The target was a phage tail assembly chaperone from Nitrosomonas, or possibly one domain of it.

Target sequence: MFKIEQQKTVIWPVPVSIPRDGGRITRSTFDAEFELLPQNEFTAIYQQDGGNDEDLLRRVLVGWQGVADPDGDPFDYSEERRELLIGIPYVRTALVSAYLDCSFGKAAARKN

Starting antibody Fv, with each chain numbered sequentially: VH: EVQLEQSGAELMKPGASVKISCKATGYTFTDDYIEWIKQRPGHSLEWIGEIDPEDGDTYYNEKVKGKVTFTADASSNTAYMQLSSLTSEDSAVYYCARGQSALEYWGQGTTLTVSS VL: DIELTQSPATLSVTPGDSVSLSCRASQSVDFSLHWYQQKSHESPRLLIKYAMFSMSGIPSRFSGSGSGTDFTLSINSVETEDFGVYFCQQSGSSSWTFGGGTKLDIK

Modelled complex:
């Protein structure tokens, strides 16, 4: 019997710490849709020297909600727009941190 | 800015009970678990357990079963740890901390001294 | 419980030396291994989470590596502010554990 594997994605909050003058931090949150990788695929991305966070995010970041452009208009997910977001260092850091917690975090495991 | 502020040092007699508080600011209190950690002088850090402030669910390290009770009060953004039947083995610094797996934010610690 | 064995227990080094601190788990924890620094009279400070991801504000001389059971914290060119005790912690099981610590003394 052939069983079709259900593709699993998770909607997960991404708290962003925005750097400000004087070392201050402004926090803002949006929701990301992540596709969870098997451990061997995750490991393969980071086996090489210099591990590439952008390569991880290109693989796992498949949607978002609650992102706006500078004019306040919705900045809807697309692969082109994903490249813009992950190119911003503090956004990239926030997305990677959120993915790790989503994929490996204790609270995520306990909630299902 | 995320901060965890713990109650002050306690000097207690054996057999007593004590309640240590951990007040959270700078985030939505119910979004994350509060972890409790013990550190005796000359010993490593020991994870005691955790509470989900959203629903009050707790998980305790088996080594502390029956010794410790966690509670949380969402109206005051405060988690509590109660230690009962105190012995000298309970003398330690107790931390509250926050994180999904890695503990990014720590309280300042509460020193408990149990002496006769 | 998953035991974490840190070695060496103590390192005495001169500023500018490079060092490696080991943490070995009794069972695989995959990447769920985290590193902390604790200075005298302070709370632990998270340095690296999930084996290799440095926290914001951590000097670049700190790096982590490993997976499964063998993990390393590396400090390239130790500075005087780096002295203290370093702990590893696993979150790969429902019961979290810490290693015994490595004390870094600066000569």
């Amino acid at each position: 019997m052939f069983k079709i594997e259900q593709q699993k994605t998770v909607i997960w909050p991404v708290p962003v710490s925005i750097p400000r003058d004087g070392g201050r931090i402004t926090r803002s949150t949006f929701d990301a849709e992540f596709e969870l990788l098997p451990q061997n695929e995750f490991t393969a991305i980071y086996q090489q020297d210099g591990g590439n966070d952008e390569d991880l995010l290109r693989r796992v970041l498949v949607g978002w909600q609650g992102v706006a452009d500078p004019d306040g208009d919705p900045f809807d997910y697309s692969e082109e727009r994903r490249e813009l977001l992950i190119g911003i260092p503090y956004v990239r850091t926030a997305l990677v941190s959120a993915y790790l917690d989503c994929s490996f975090g204790k609270a995520a495991a306990r909630k299902n | 800015e995320v901060q965890l502020e713990q109650s002050g040092a306690e000097l207690m007699k054996p057999g007593a009970s004590v309640k240590i508080s951990c007040k959270a600011t700078g985030y939505t209190f119910t979004d994350d678990y509060i972890e409790w950690i013990k550190q005796r002088p000359g010993h490593s850090l020991e994870w005691i357990g955790e509470i989900d402030p959203e629903d009050g669910d707790t998980y305790y390290n088996e080594k502390v079963k029956g010794k410790v009770t966690f509670t949380a009060d969402a109206s005051s953004n405060t988690a509590y740890m109660q230690l009962s039947s105190l012995t000298s083995e309970d003398s330690a610094v107790y931390y509250c901390a926050r994180g999904q797996s890695a503990l990014e934010y720590w309280g300042q610690g509460t020193t408990l001294t149990v002496s006769s | 419980d998953i035991e974490l064995t840190q070695s060496p227990a103590t390192l005495s080094v001169t500023p500018g030396d490079s060092v490696s601190l080991s943490c070995r788990a009794s069972q695989s924890v995959d990447f769920s291994l985290h590193w902390y620094q604790q200075k005298s009279h302070e709370s632990p400070r998270l340095l690296i989470k999930y084996a290799m991801f440095s926290m914001s504000g951590i000097p670049s001389r700190f790096s982590g590596s490993g997976s499964g059971t063998d993990f390393t914290l590396s400090i390239n060119s130790v500075e005087t502010e780096d002295f203290g005790v370093y702990f590893c912690q696993q979150s790969g099981s429902s019961s979290w554990t810490f290693g015994g610590g490595t004390k870094l003394d600066i000569k």

All structures and effects described here are unverified predictions, computed rather than measured.

The first mutant was H:E50D/H:Y59R/H:Q100K (H: and L: mark the heavy and light chains; target residues have no prefix). H:E50 lay against K106 and formed a salt bridge with R110, which H:Y59 grazed, while H:Q100 touched D101 and shared a backbone hydrogen bond with K106. The likely result was a loss of affinity relative to the reference, the best design so far and here the starting Fv. No reliable pose emerged. Shortening an acid and adding positive charges near K106 and R110 may have been unfavorable.

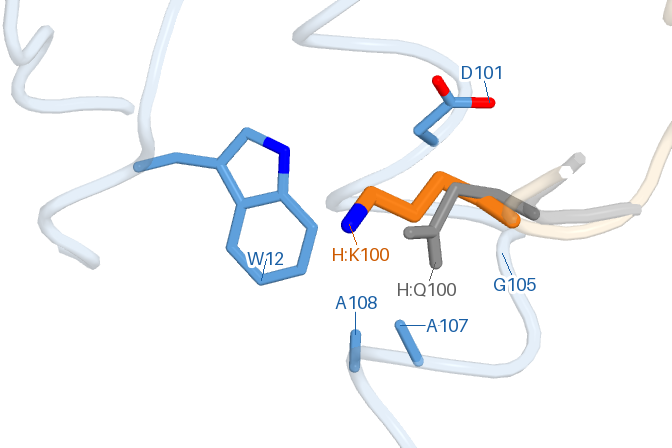
H:Q100K near W12, D101 and G105, with the old side chain gray, the new one orange and target residues blue. The close-ups each come from a single predicted structure, whose polar contacts are dashed; the text follows the consensus of the predictions, so the two can differ.

In H:D52S/H:Y59D/L:M52L, H:D52 had no lasting contact, H:Y59 brushed R110 and L:M52 rested on Y46. Predicted binding held steady, and the reference stayed. Leucine kept the Y46 contact, apparently an adequate nonpolar substitute, while neither new heavy-chain residue engaged the target.

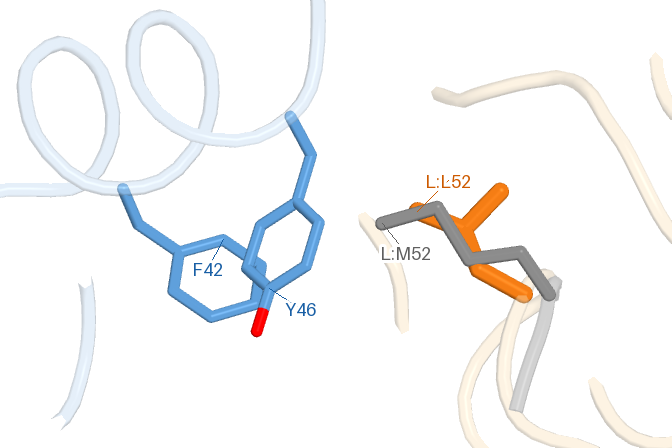
L:M52L beside F42 and Y46.

L:Y50H replaced a CDR-L2 tyrosine that lay against L100 and F104 and hydrogen-bonded to D101. The complex was predicted to form far less readily, and no dependable pose was found. The smaller, more polar imidazole probably could not both cover the hydrophobic pair and reach the acid.

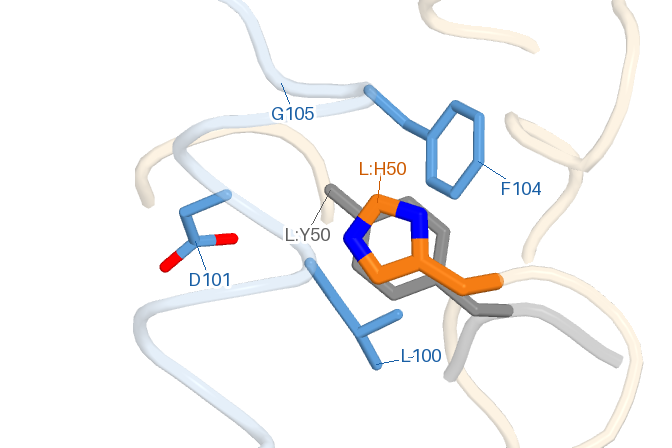
L:Y50H with L100, D101 and F104.

L:D30N/L:S94I altered an aspartate hydrogen-bonded to Q39 and a serine at the fringe of R110. The computed verdict was no change in binding, and neither replacement was kept. Asparagine preserved the bond, suggesting that it needed no charge, and isoleucine only skimmed A109.

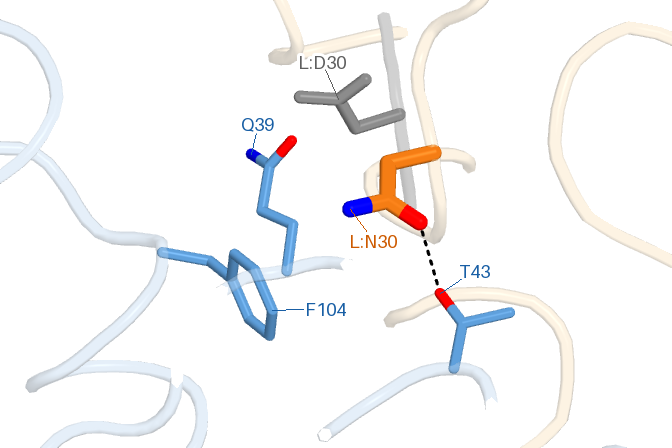
L:D30N with Q39, T43 and F104.

H:S101T changed a CDR-H3 serine that hydrogen-bonded to the backbone of F104. The model indicated a probable gain in affinity, and this mutant became the reference. Threonine settled against G105, although the serine's bond and the backbone bond from H:Q100 to K106 both disappeared. Its added methyl group may have fitted the space left open by the glycine.

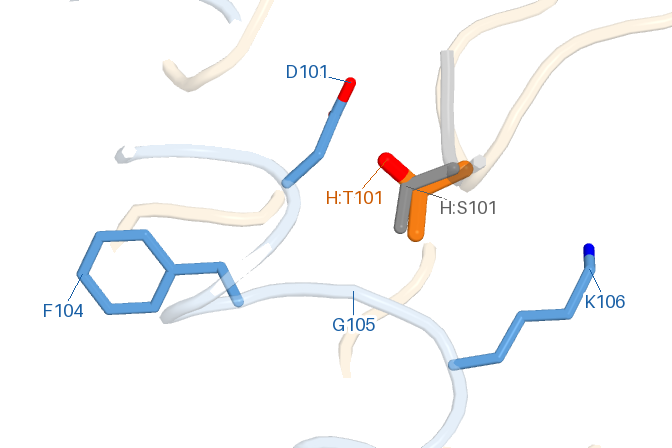
H:S101T beside F104, G105 and K106.

L:Y50F removed the hydroxyl that bonded to D101 from the ring covering L100 and F104. Modelled binding deteriorated against the reference. The ring contacts survived, and D101 found other partners in H:T101 and L:K49, but H:T101 left G105 and L:D30 lost its bond to Q39. The tyrosine's own hydrogen bond thus seemed hard to replace.

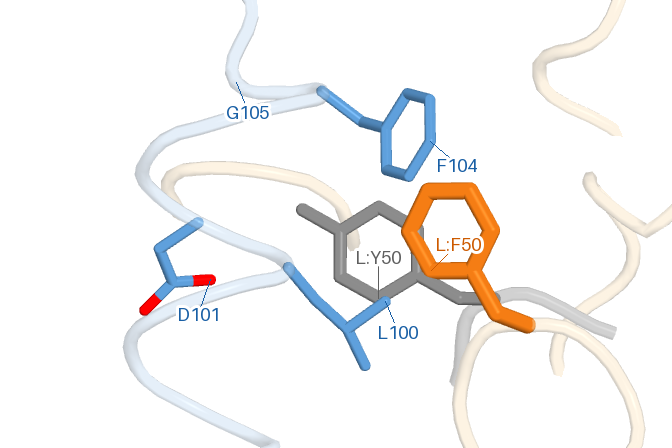
L:Y50F with L100, D101 and F104.

L:F31W enlarged a CDR-L1 ring that sat on F42 and T43. The complex was expected to form as readily as before, so phenylalanine stayed. Tryptophan kept both contacts, reached F104 and hydrogen-bonded to T43. These additions did not explain the flat outcome, though they suggested room for a larger ring.

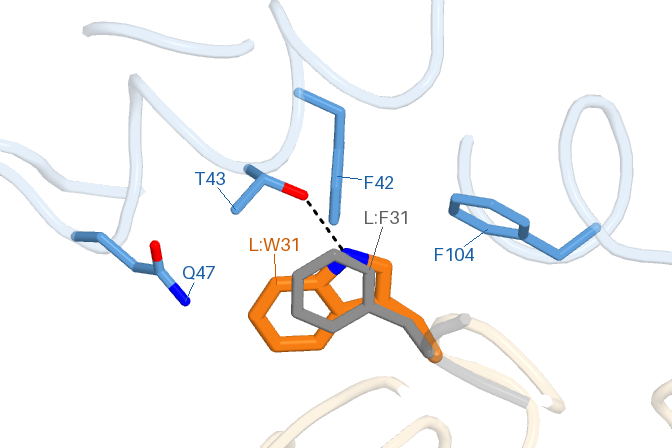
L:F31W among F42, T43 and F104.

L:F31M/L:K49H changed the same ring on F42 and T43, along with a framework lysine hydrogen-bonded to S97. The prediction for binding was no change, and the reference stood. Histidine maintained the bond to S97, but methionine only grazed Q39 and F42, L:D30 let go of Q39, and H:R98 came near the like-charged R27. Why this cost so little was unclear.

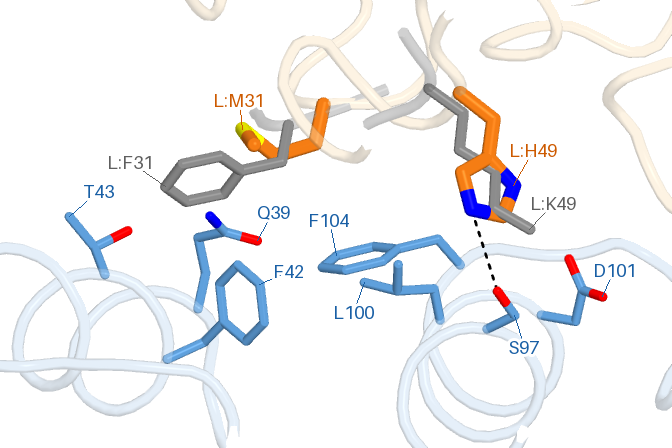
L:F31M/L:K49H with Q39, F42, T43 and S97.

In H:T101I/L:F31M/L:S32Q, the original residues touched G105, the F42–T43 pair and, faintly, F104, respectively. Affinity probably fell, according to the model. Isoleucine spread over F104, G105 and K106, methionine held F42 and glutamine met F104, while L:D30 lost Q39. Since the methionine had been tolerated earlier, crowding near F104 by the other two was a plausible cause.

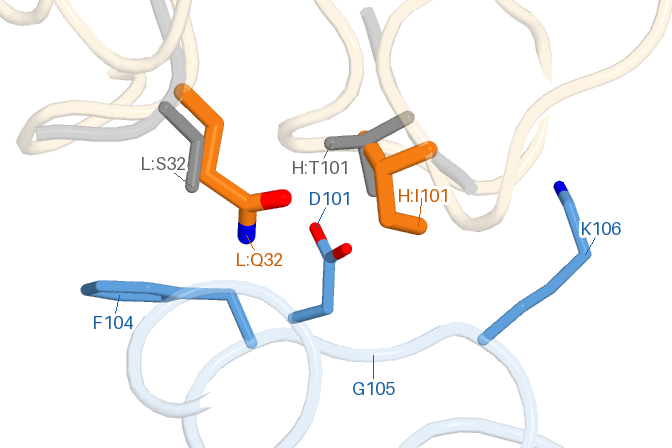
H:T101I and L:S32Q around F104, G105 and K106.

H:Y33H/L:F31Y replaced a CDR-H1 tyrosine that by now rested on K106 and the phenylalanine on F42 and T43. Predicted binding improved, and the pair entered the reference. L:Y31 contacted Q39, F42 and F104 and hydrogen-bonded to T43, although L:D30 lost its bond to Q39. H:H33 scarcely reached K106, and H:W47 and H:Y59 closed on R110. The new tyrosine suited this mixed aromatic and polar surface, but tryptophan had made similar contacts without benefit, so neither replacement could be credited alone.

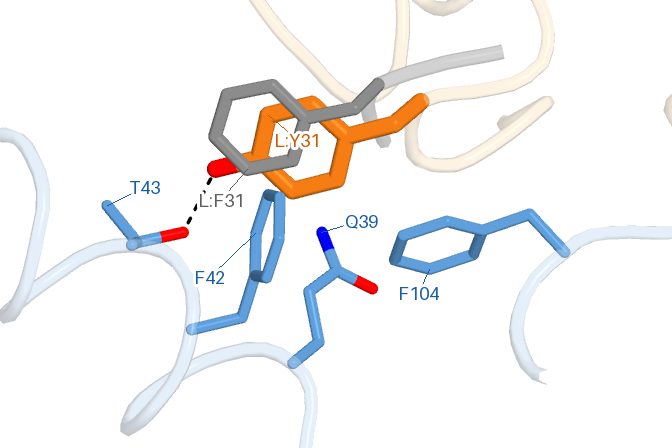
L:F31Y with Q39, F42, T43 and F104.

H:T101I was then made by itself, at the threonine lying against G105. The modelled complex formed far less readily. Isoleucine still touched G105, but a salt bridge between H:E35 and K106 was lost. With threonine favored over both serine and isoleucine, the site appeared to accept only a little extra bulk, perhaps with a hydroxyl retained.

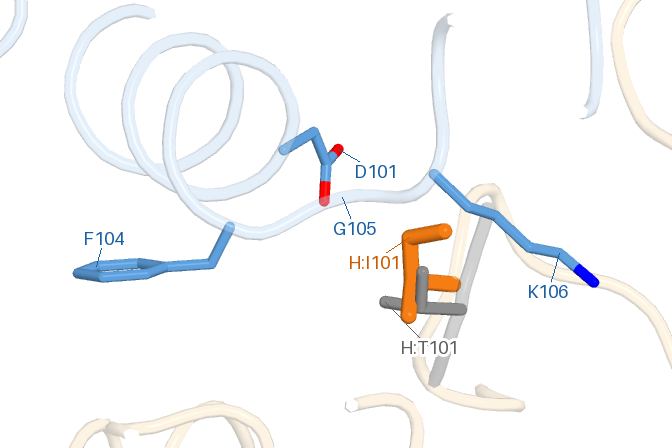
H:T101I beside F104, G105 and K106.

L:Y31L/L:Y50W/L:F53L changed the tyrosine spanning Q39, F42, T43 and F104, the tyrosine on L100, D101 and F104, and a phenylalanine nestled among F42, Y46, V96 and L100. The predicted verdict was severe impairment of binding. The pose shifted, with L:W50 retaining the tyrosine's contacts, L:L31 touching F42 and Y46, and L:L53 reaching only V96 and S97. New polar bonds from the heavy chain apparently could not offset the thinner aromatic cover.

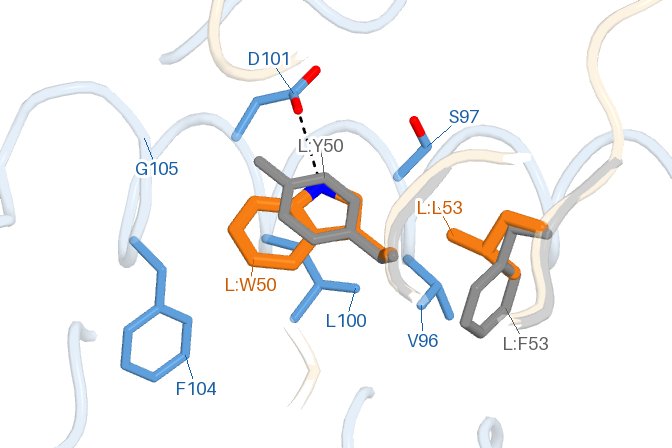
L:F53L and L:Y50W with V96, S97, L100 and F104, the old binder superimposed on the new pose.

L:Y31V/L:F53L again replaced the rings that flanked F42, this time leaving L:Y50 intact. The computed result was a probable loss of affinity. Valine touched F42 and F104 but made no bond to T43, leucine withdrew to V96 and S97, and L:M52 lost F42. Smaller aliphatic side chains seemed unable to span this broad patch, though their separate effects were not resolved.

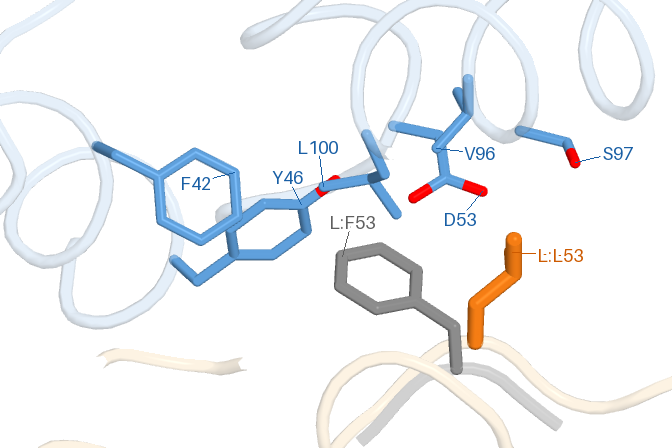
L:F53L with F42, Y46, V96, S97 and L100.

In H:E50G/H:Y59R/H:Q100K, the glutamate bridged both K106 and R110, the tyrosine lay on R110 and the glutamine touched D101. Predicted binding deteriorated sharply. The pose moved, and although lysine contacted W12 and D101, neither glycine nor arginine held the target. H:E35 lost K106, and H:W47 and L:S94 lost R110. As in the first mutant, a more positive surface probably suited these basic residues poorly.

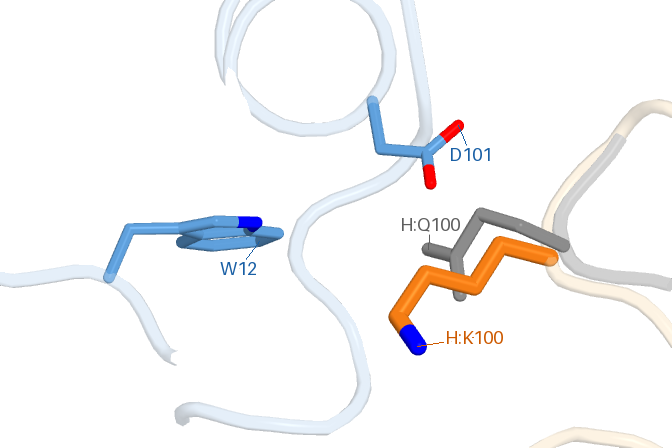
H:Q100K with W12 and D101.

L:D30N/L:S32I altered the aspartate against Q39 and a serine that now hydrogen-bonded to the F104 backbone. The complex was predicted to form less readily. Asparagine bonded to Q39 as L:Y31 lost touch with it, and isoleucine offered F104 only nonpolar contact. Because L:D30N had been tolerated before, the bulk and missing hydroxyl at L:32 were the likelier cause.

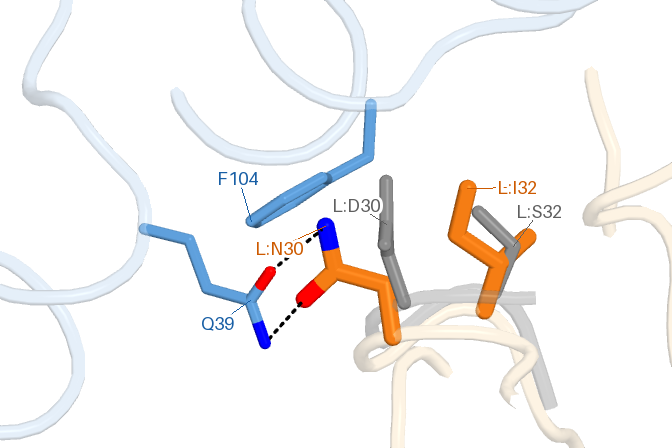
L:D30N/L:S32I with Q39 and F104.

L:Y31R/L:K49D/L:S91N replaced the tyrosine on Q39, F42, T43 and F104, the lysine bonded to S97, and a CDR-L3 serine without a stable contact. The model's verdict was a large impairment of binding. It gave no trustworthy pose, so any explanation was tentative, but arginine could have put charge against aromatic rings while aspartate repelled D101.

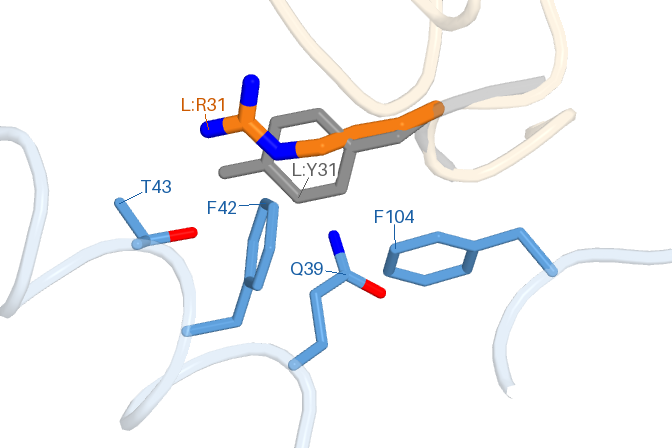
L:Y31R with Q39, F42, T43 and F104, the mutant superimposed on the earlier pose.

In H:G26S/H:H33S/H:Y59L, the glycine made no lasting contact, the histidine grazed K106 and the tyrosine lay against R110. The prediction was a likely gain in affinity, and all three replacements joined the reference. H:S26 remained clear of the target, H:S33 brushed K106 and leucine kept the R110 contact. H:Q100 gained contact with K106, and L:S94 traded a backbone bond to R110 for close packing, while H:W47 and L:W96 lost R110. Smaller neighbors may have let the two basic side chains settle better, but no single replacement was isolated.

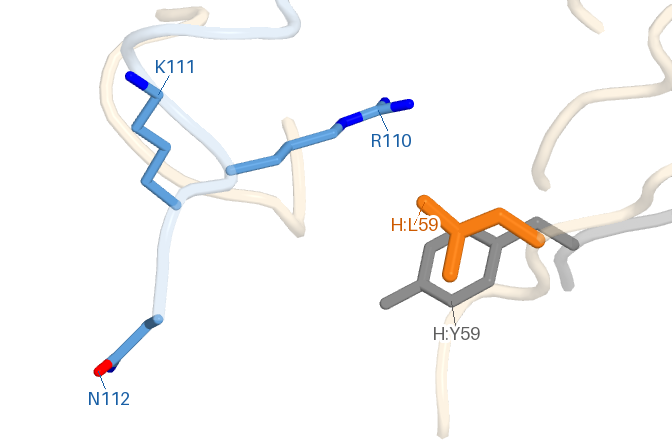
H:Y59L with R110, K111 and N112.

H:E50W replaced the CDR-H2 glutamate that formed salt bridges with K106 and R110. Modelled binding deteriorated greatly, and the reference was retained. Tryptophan lay against R110, and H:Q100 lost K106. New salt bridges, from H:E35 to R110 and from H:D52 and H:D55 to K111, apparently could not substitute for one carboxylate serving both basic residues.

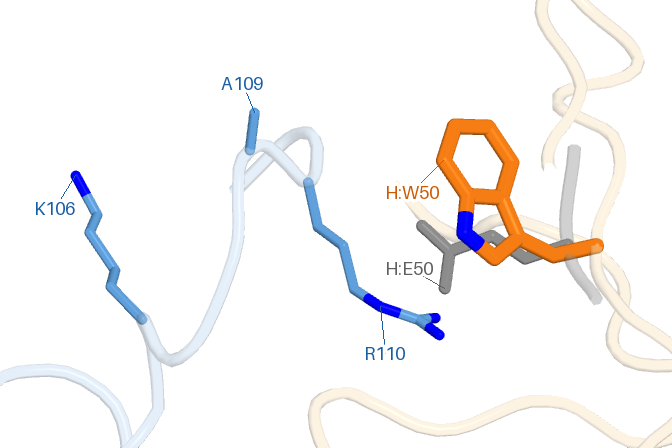
H:E50W with K106, A109 and R110.

The best design overall carried H:G26S/H:Y33S/H:Y59L/H:S101T/L:F31Y. It had a confidently modelled interface and was predicted to bind far better than the starting Fv.

Final sequence: VH: EVQLEQSGAELMKPGASVKISCKATSYTFTDDSIEWIKQRPGHSLEWIGEIDPEDGDTLYNEKVKGKVTFTADASSNTAYMQLSSLTSEDSAVYYCARGQTALEYWGQGTTLTVSS VL: DIELTQSPATLSVTPGDSVSLSCRASQSVDYSLHWYQQKSHESPRLLIKYAMFSMSGIPSRFSGSGSGTDFTLSINSVETEDFGVYFCQQSGSSSWTFGGGTKLDIK

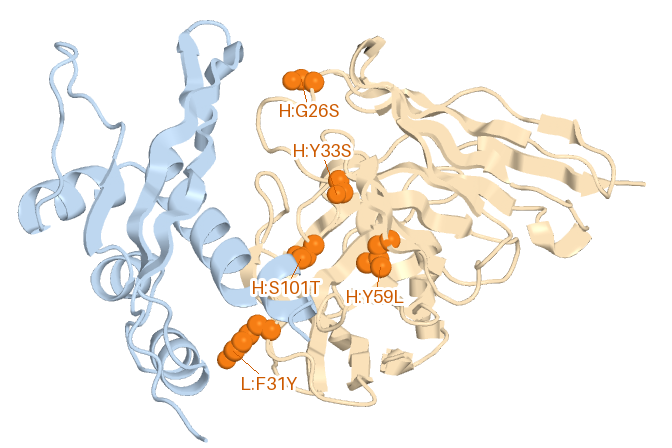
The final complex, with the target pale blue, the binder pale orange and side chains that differ from the start as orange spheres.

The predictions favored aromatic cover for the target's hydrophobic face of F42, Y46, V96, L100 and F104. Tyrosine at L:50 mattered most clearly, supplying both a ring and a hydrogen bond to D101. Phenylalanine at L:53 and tyrosine at L:31, bonded to T43, completed the cover, and mutants that made both aliphatic fared poorly. The edges were more permissive, accepting asparagine at L:30, histidine at L:49 and leucine at L:52.

Near F104 and G105, the predictions favored small hydroxyl-bearing residues, threonine at H:101 and serine at L:32, over bulkier ones. For K106 and R110 they favored glutamate at H:50, supported by H:E35, with compact neutral neighbors such as H:S33 and H:L59. They weighed against removing that acid, adding positive charge around it, or enlarging a side chain merely to gain contacts.